Mutations in a helical minibinder against an adaptin-like N-terminal domain

A leucine just past the end of a helix, with two aspartates close by, was the most distinctive residue of this site. It belonged to a segment of a bilaterian clathrin/coatomer adaptor adaptin-like N-terminal domain-containing protein, the target of an 85-residue minibinder. All structures and binding outcomes here were computed, and none was checked by experiment.

Target sequence: MEGGDLDPKVLSELKELATEVDVDFVRKAVRAIGRCAIKVETSTERCVSTLLELIQTKVNYVVQEAIVVIKDIFRKYPNRYESIISTLCENLDTLDEPEAR

Starting binder: PSEEEIRRARMTVIVRKLIAEAKVVIRKLQREWMEALRRYREAEASGRASEAEVERRKRRADEANARIMKALMYYLSLVRLLYAL

The starting binder used two helices. The first laid Ile26 against that leucine, target Leu92, and paired Lys23 and Arg27 with target Asp93, with Lys23 also reaching Asp96. The second ran across the target's hydrophobic Ile67, Phe74, Ile85 and Leu88. Each variant was made from the template, meaning the best design up to that point.

Grafting W33F+N65E onto the starting design improved its predicted grip. On the first helix, binder Phe33 kept the tryptophan's contacts with target Glu82 and Ile85. On the second, Asn65 had only grazed target Pro78 and Ile85, whereas Glu65 settled against target Tyr81. Packing also shifted elsewhere, and neither mutation could be credited alone. Both were carried forward.

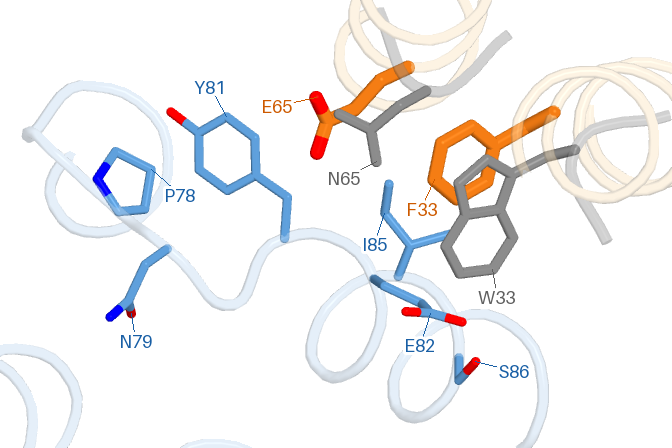
W33F+N65E, with old side chains in gray, new ones in orange and target residues, including Pro78, Tyr81, Glu82 and Ile85, in blue. Only one of the repeated predictions is pictured each time, with dashes for its possible hydrogen bonds; only those that persist from model to model count as bonds in the text.

The M69V variant was predicted to bind more strongly than the template. Binder Met69, on the second helix, had touched target Phe74, Tyr81 and Ile85, and valine still reached Phe74 and Ile85. Nearby, binder Asp62 gained a salt bridge to target Arg80, and binder Glu65 came against the same arginine. The shorter side chain may have let this end of the helix sit closer. M69V joined the template.

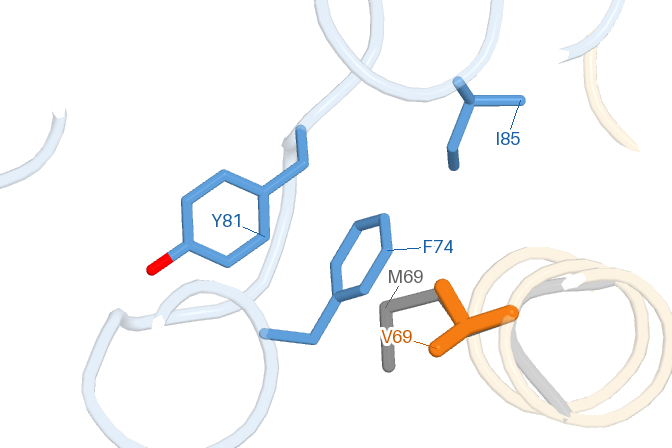
M69V beside target Phe74, Tyr81 and Ile85.

With I19Y+E65A, modelled binding was severely compromised. Binder Tyr19, on the first helix, kept the isoleucine's contact with target Asp96 and added a hydrogen bond to its backbone. Ala65, however, gave up the glutamate's salt bridge to target Arg80 and its hydrogen bond to the backbone of target Tyr81, and the bridge from binder Asp62 went too. Those losses seemed the likelier cause, though the mutations were not separated. Neither was kept.

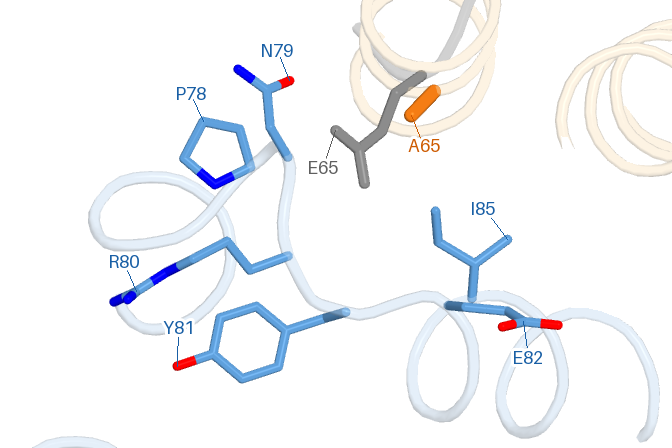
E65A near target Pro78, Arg80 and Tyr81.

Introducing Y75W tightened the template's predicted hold. Binder Tyr75, on the second helix, had lain against target Leu92, Leu95 and Asp96, hydrogen bonding to Asp96 and the Leu92 backbone. Tryptophan kept only the leucine contacts. Its broader ring presumably covered this hydrophobic patch well enough to outweigh the lost hydrogen bonds. The template now carried W33F+N65E+M69V+Y75W.

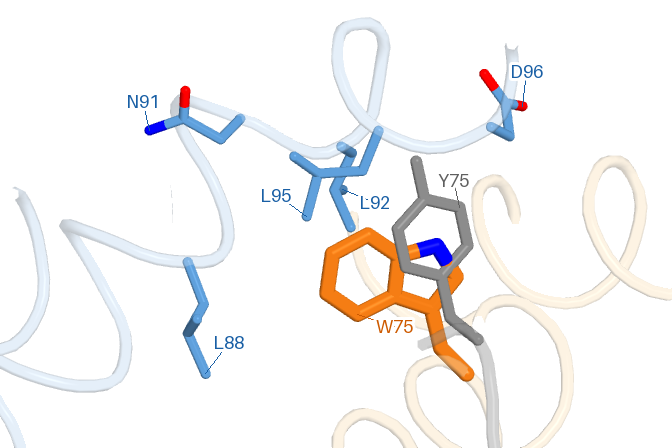
Y75W among target Leu88, Leu92, Leu95 and Asp96.

The D62S variant was expected to bind far more weakly and was dropped. Binder Asp62, on the second helix, had formed a salt bridge with target Arg80, while the short, neutral serine found no lasting partner. Binder Glu65 also lost its bonds to target Arg80 and Tyr81, which suggested that the two acids held this loop together.

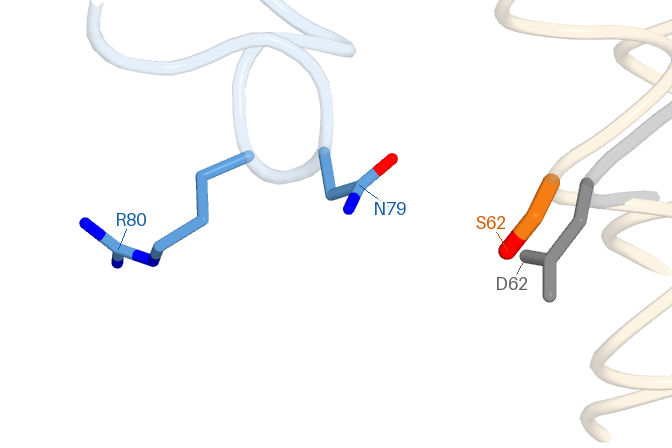
D62S opposite target Asn79 and Arg80.

Making R80I in the binder compromised predicted binding. The binder's own Arg80, late in the second helix, had hydrogen bonded to target Gln64 and rested against Gln64 and Ile67. Isoleucine retained only the Ile67 contact, so a long side chain with a polar tip appeared to suit the glutamine better. The arginine stayed.

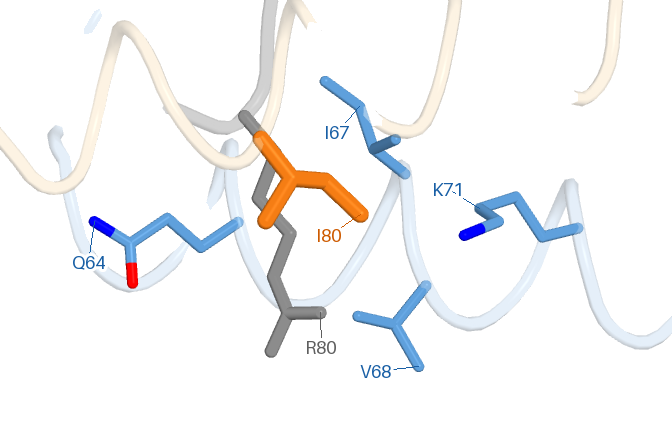
Binder R80I beside target Gln64, Ile67 and Val68.

Adding E44D+E65Q greatly loosened the computed grip, and the pair was discarded. Binder position 44, on the first helix, had no stable contact with either side chain. Gln65 merely brushed the target, without the glutamate's bonds to target Arg80 and Tyr81. Since glutamine is about the size of glutamate, the result pointed to the missing charge, although an indirect effect of E44D remained possible.

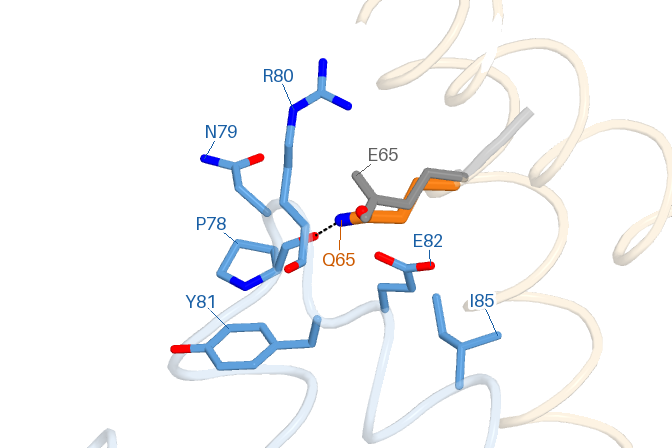
E65Q near target Pro78, Arg80, Tyr81 and Ile85.

The L81I+Y83W variant was predicted to bind about as well as the template and was not adopted. Near the end of the second helix, binder position 81 stayed clear of the target. Trp83 reproduced the tyrosine's contacts with target Lys58, Val63 and Pro98 and its hydrogen bond to the Leu95 backbone. Either aromatic hydrogen-bond donor seemed to serve.

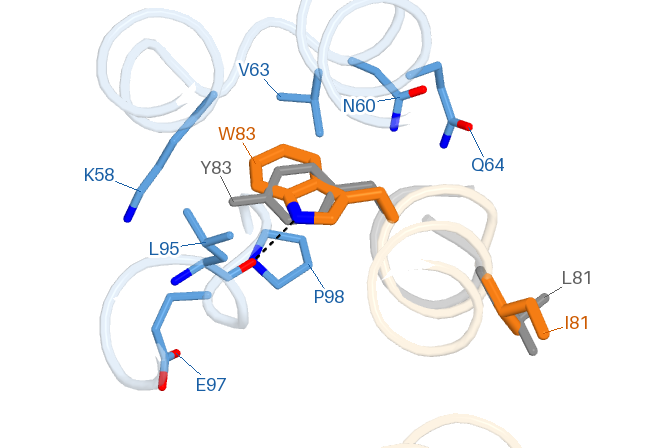
L81I+Y83W with target Lys58, Val63, Leu95 and Pro98.

Under L72V, expected binding suffered badly. Binder Leu72, midway along the second helix's contact face, had reached target Ile85 and Leu88. Valine touched target Phe74 instead, and binder Val69 lost its contact with Ile85. The shorter, beta-branched side chain probably left the hydrophobic centre underfilled, and leucine was retained.

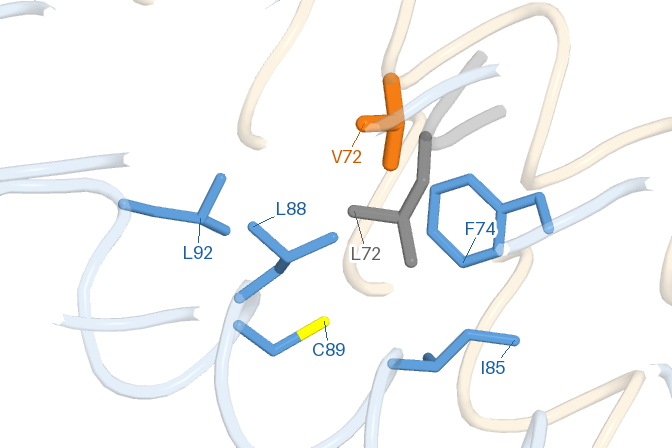
L72V among target Phe74, Ile85 and Leu88.

Placing E65Y on the template sharply weakened its predicted hold. Binder Tyr65 lay against target Asn79, Arg80 and Ile85 and hydrogen bonded to the Asn79 backbone, but the salt bridge and the bond to target Tyr81 were gone. Neighbouring binder Val69 also lost packing. A bulky neutral ring apparently could not replace the carboxylate, and it was not kept.

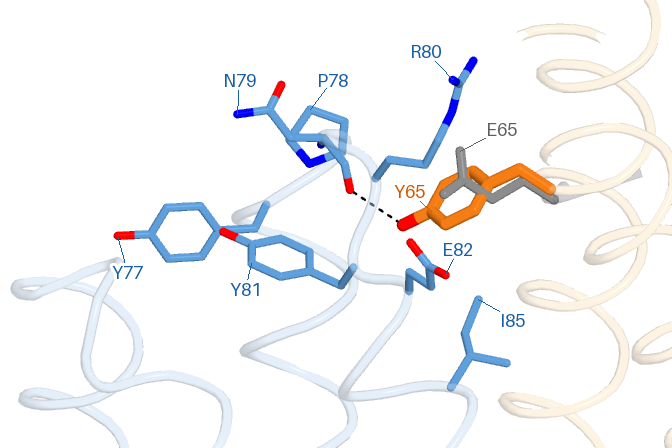
E65Y beside target Asn79, Arg80, Tyr81 and Ile85.

The L82I variant showed modelled binding on par with the template. Binder Leu82, near the end of the second helix, had touched target Asp96 and Pro98, and isoleucine kept only Pro98. The contact between a hydrocarbon side chain and the aspartate was probably worth little. The template was left as it was.

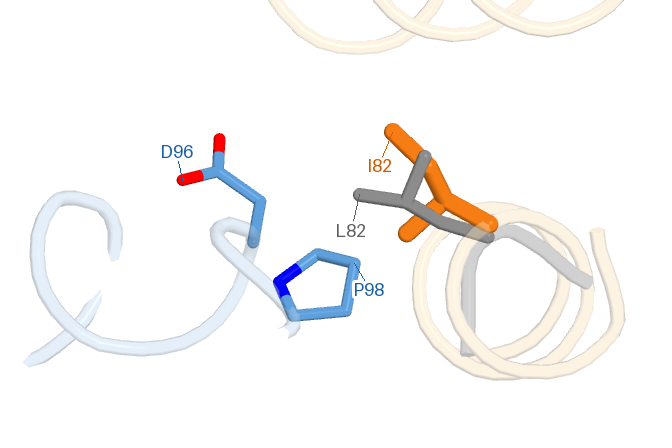
L82I next to target Asp96 and Pro98.

With R27N, predicted binding was heavily compromised. Binder Arg27, on the first helix, had leaned on target Leu92 while forming a salt bridge with Asp93. The variant could not be placed reliably on the target, so its contacts were unknown. Asparagine lacks both the reach and the charge of arginine, and either might have mattered. The mutation was rejected.

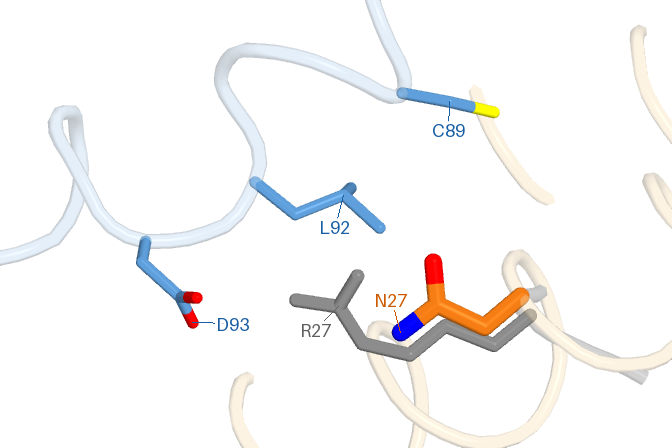
R27N laid onto the template's pose, near target Cys89, Leu92 and Asp93.

Grafting K23R onto the template left its computed grip essentially unchanged. Like the lysine on the first helix, binder Arg23 touched target Leu92 and bridged Asp93 and Asp96, so either base seemed adequate. New contacts with target Arg101, including a close approach by the like-charged binder Arg8, brought no net gain. Lysine stayed.

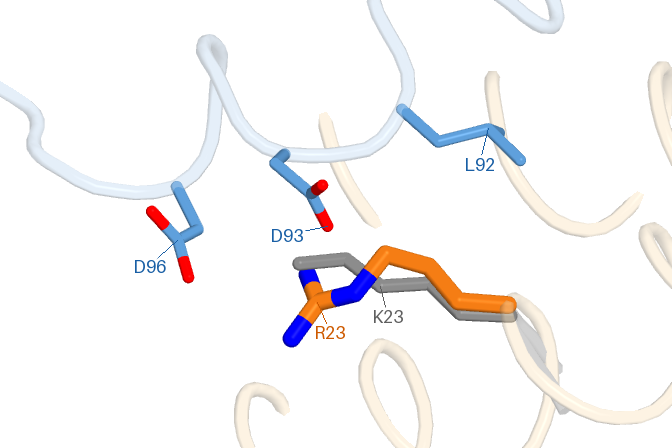
K23R facing target Leu92, Asp93 and Asp96.

The F33H+Y83W variant was predicted to bind much more weakly and was set aside. Binder Phe33 had covered target Glu82 and Ile85, but histidine only skimmed Ile85, and binder Leu37 and Asp62 lost their hold on target Arg80. Binder Trp83 kept most of the tyrosine's contacts, trading target Pro98 for Glu97. Because Y83W had been tolerated alongside L81I, the smaller, more polar histidine was the likelier cause.

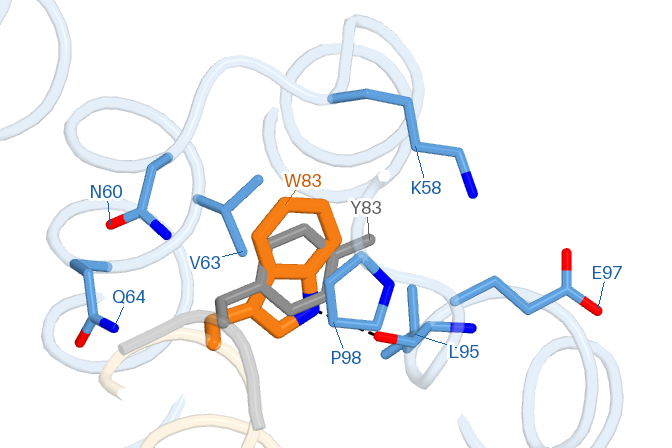
Y83W among target Lys58, Val63, Leu95 and Glu97.

Making E65K severely impaired modelled binding. Binder Lys65 made only glancing contact with target Pro78 and Ile85, the bonds to target Arg80 and Tyr81 disappeared, and binder Phe33 and Leu37 lost packing. A positive charge near the target's arginine plausibly unsettled this whole end of the interface. Glutamate was retained.

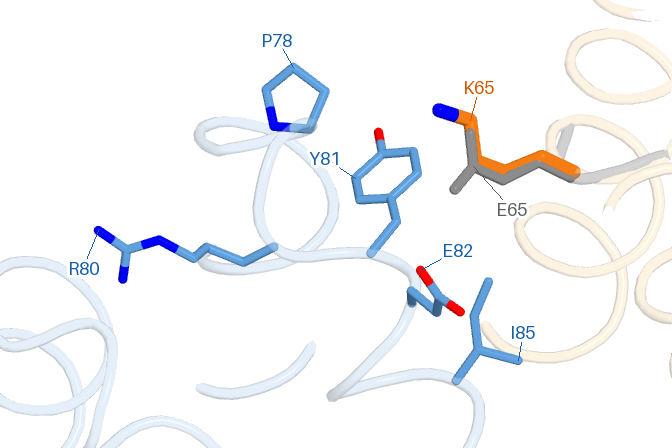
E65K near target Pro78, Arg80 and Ile85.

Introducing K23E+R27E drastically loosened the predicted grip, and neither mutation was kept. Binder Lys23 and Arg27 had flanked target Leu92 and paired with the acidic loop carrying Asp93 and Asp96. No dependable bound arrangement emerged for the variant, so repulsion between the new glutamates and those aspartates was an inference from chemistry alone.

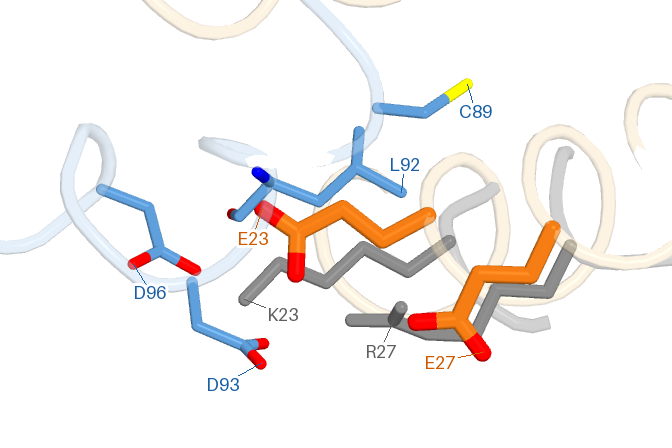
K23E+R27E laid onto the template's pose, opposite target Leu92, Asp93 and Asp96.

The R27A+E65L variant was expected to bind far less well than the template and was dropped. Binder Ala27 no longer reached target Leu92 or Asp93. Leu65 still touched target Tyr81 but made none of the glutamate's polar bonds, and binder Asp62 lost its salt bridge. Charge pairs had gone from two separate regions, and the cost could not be divided between them.

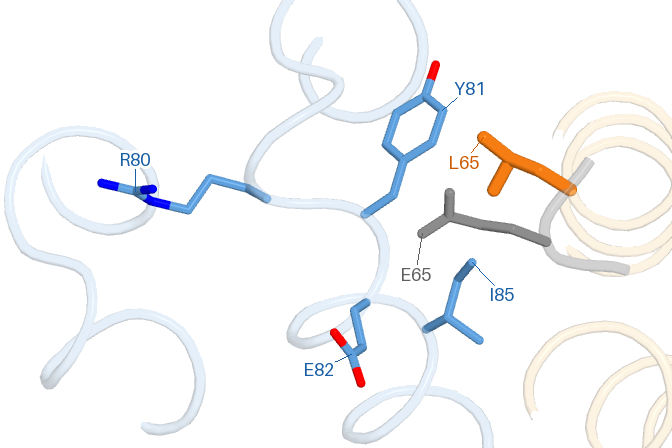
E65L beside target Arg80, Tyr81, Glu82 and Ile85.

With E65Q+R80L, predicted binding was compromised, and the template stood. Binder Gln65 again failed to bond to target Arg80 and Tyr81. Binder Leu80 lay against target Gln64 and Ile67 without the arginine's hydrogen bonds. Both losses may have contributed, but the contacts did not explain why the drop was smaller than for E44D+E65Q.

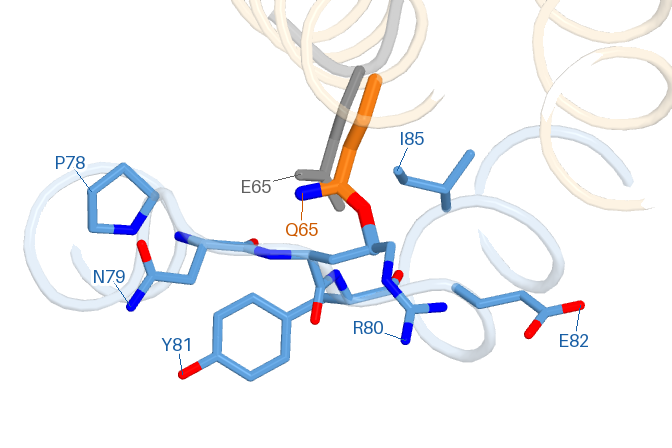
E65Q with target Pro78, Arg80, Tyr81 and Ile85.

The best design overall was W33F+N65E+M69V+Y75W. Its interface was modelled with confidence, and it was predicted to bind far better than the starting design.

Final binder: PSEEEIRRARMTVIVRKLIAEAKVVIRKLQREFMEALRRYREAEASGRASEAEVERRKRRADEAEARIVKALMYWLSLVRLLYAL

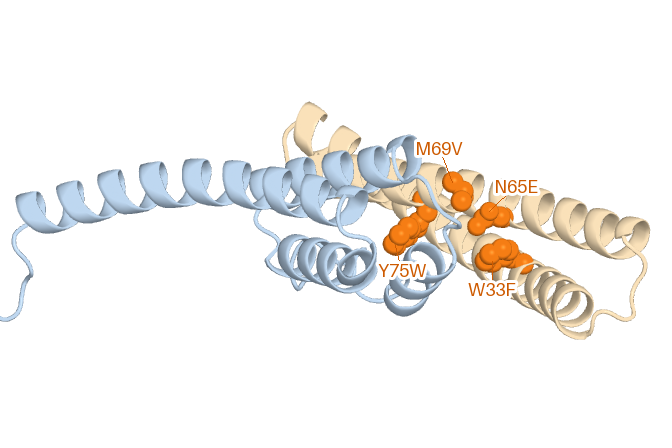
The final complex, with the target in pale blue, the binder in pale orange and the side chains of W33F+N65E+M69V+Y75W as orange spheres.

Taken together, the predictions favored a closely fitted hydrophobic centre between two oppositely charged anchors. Target Arg80 was best met by binder Asp62 and Glu65, with the glutamate also bonding to the backbone of target Tyr81. Target Asp93 and Asp96 were best met by long basic side chains: lysine or arginine at binder position 23, and arginine at 27. Between the anchors, the favored binder had a compact valine at 69, a leucine at 72 reaching target Ile85 and Leu88, a tryptophan at 75 over target Leu92 and Leu95, and a phenylalanine at 33 against target Ile85. Further along, arginine was preferred at binder position 80, where it hydrogen bonded to target Gln64.

The predictions tolerated conservative mutations at binder positions 81 to 83 without rewarding them. They disfavored neutralizing or reversing either anchor, shortening binder Leu72, placing a purely aliphatic side chain at 80 and, less certainly, a polar ring at 33. The most consistent warning concerned binder Glu65: every variant that replaced it, whether with a small, polar, hydrophobic, aromatic or basic residue, was predicted to bind more weakly.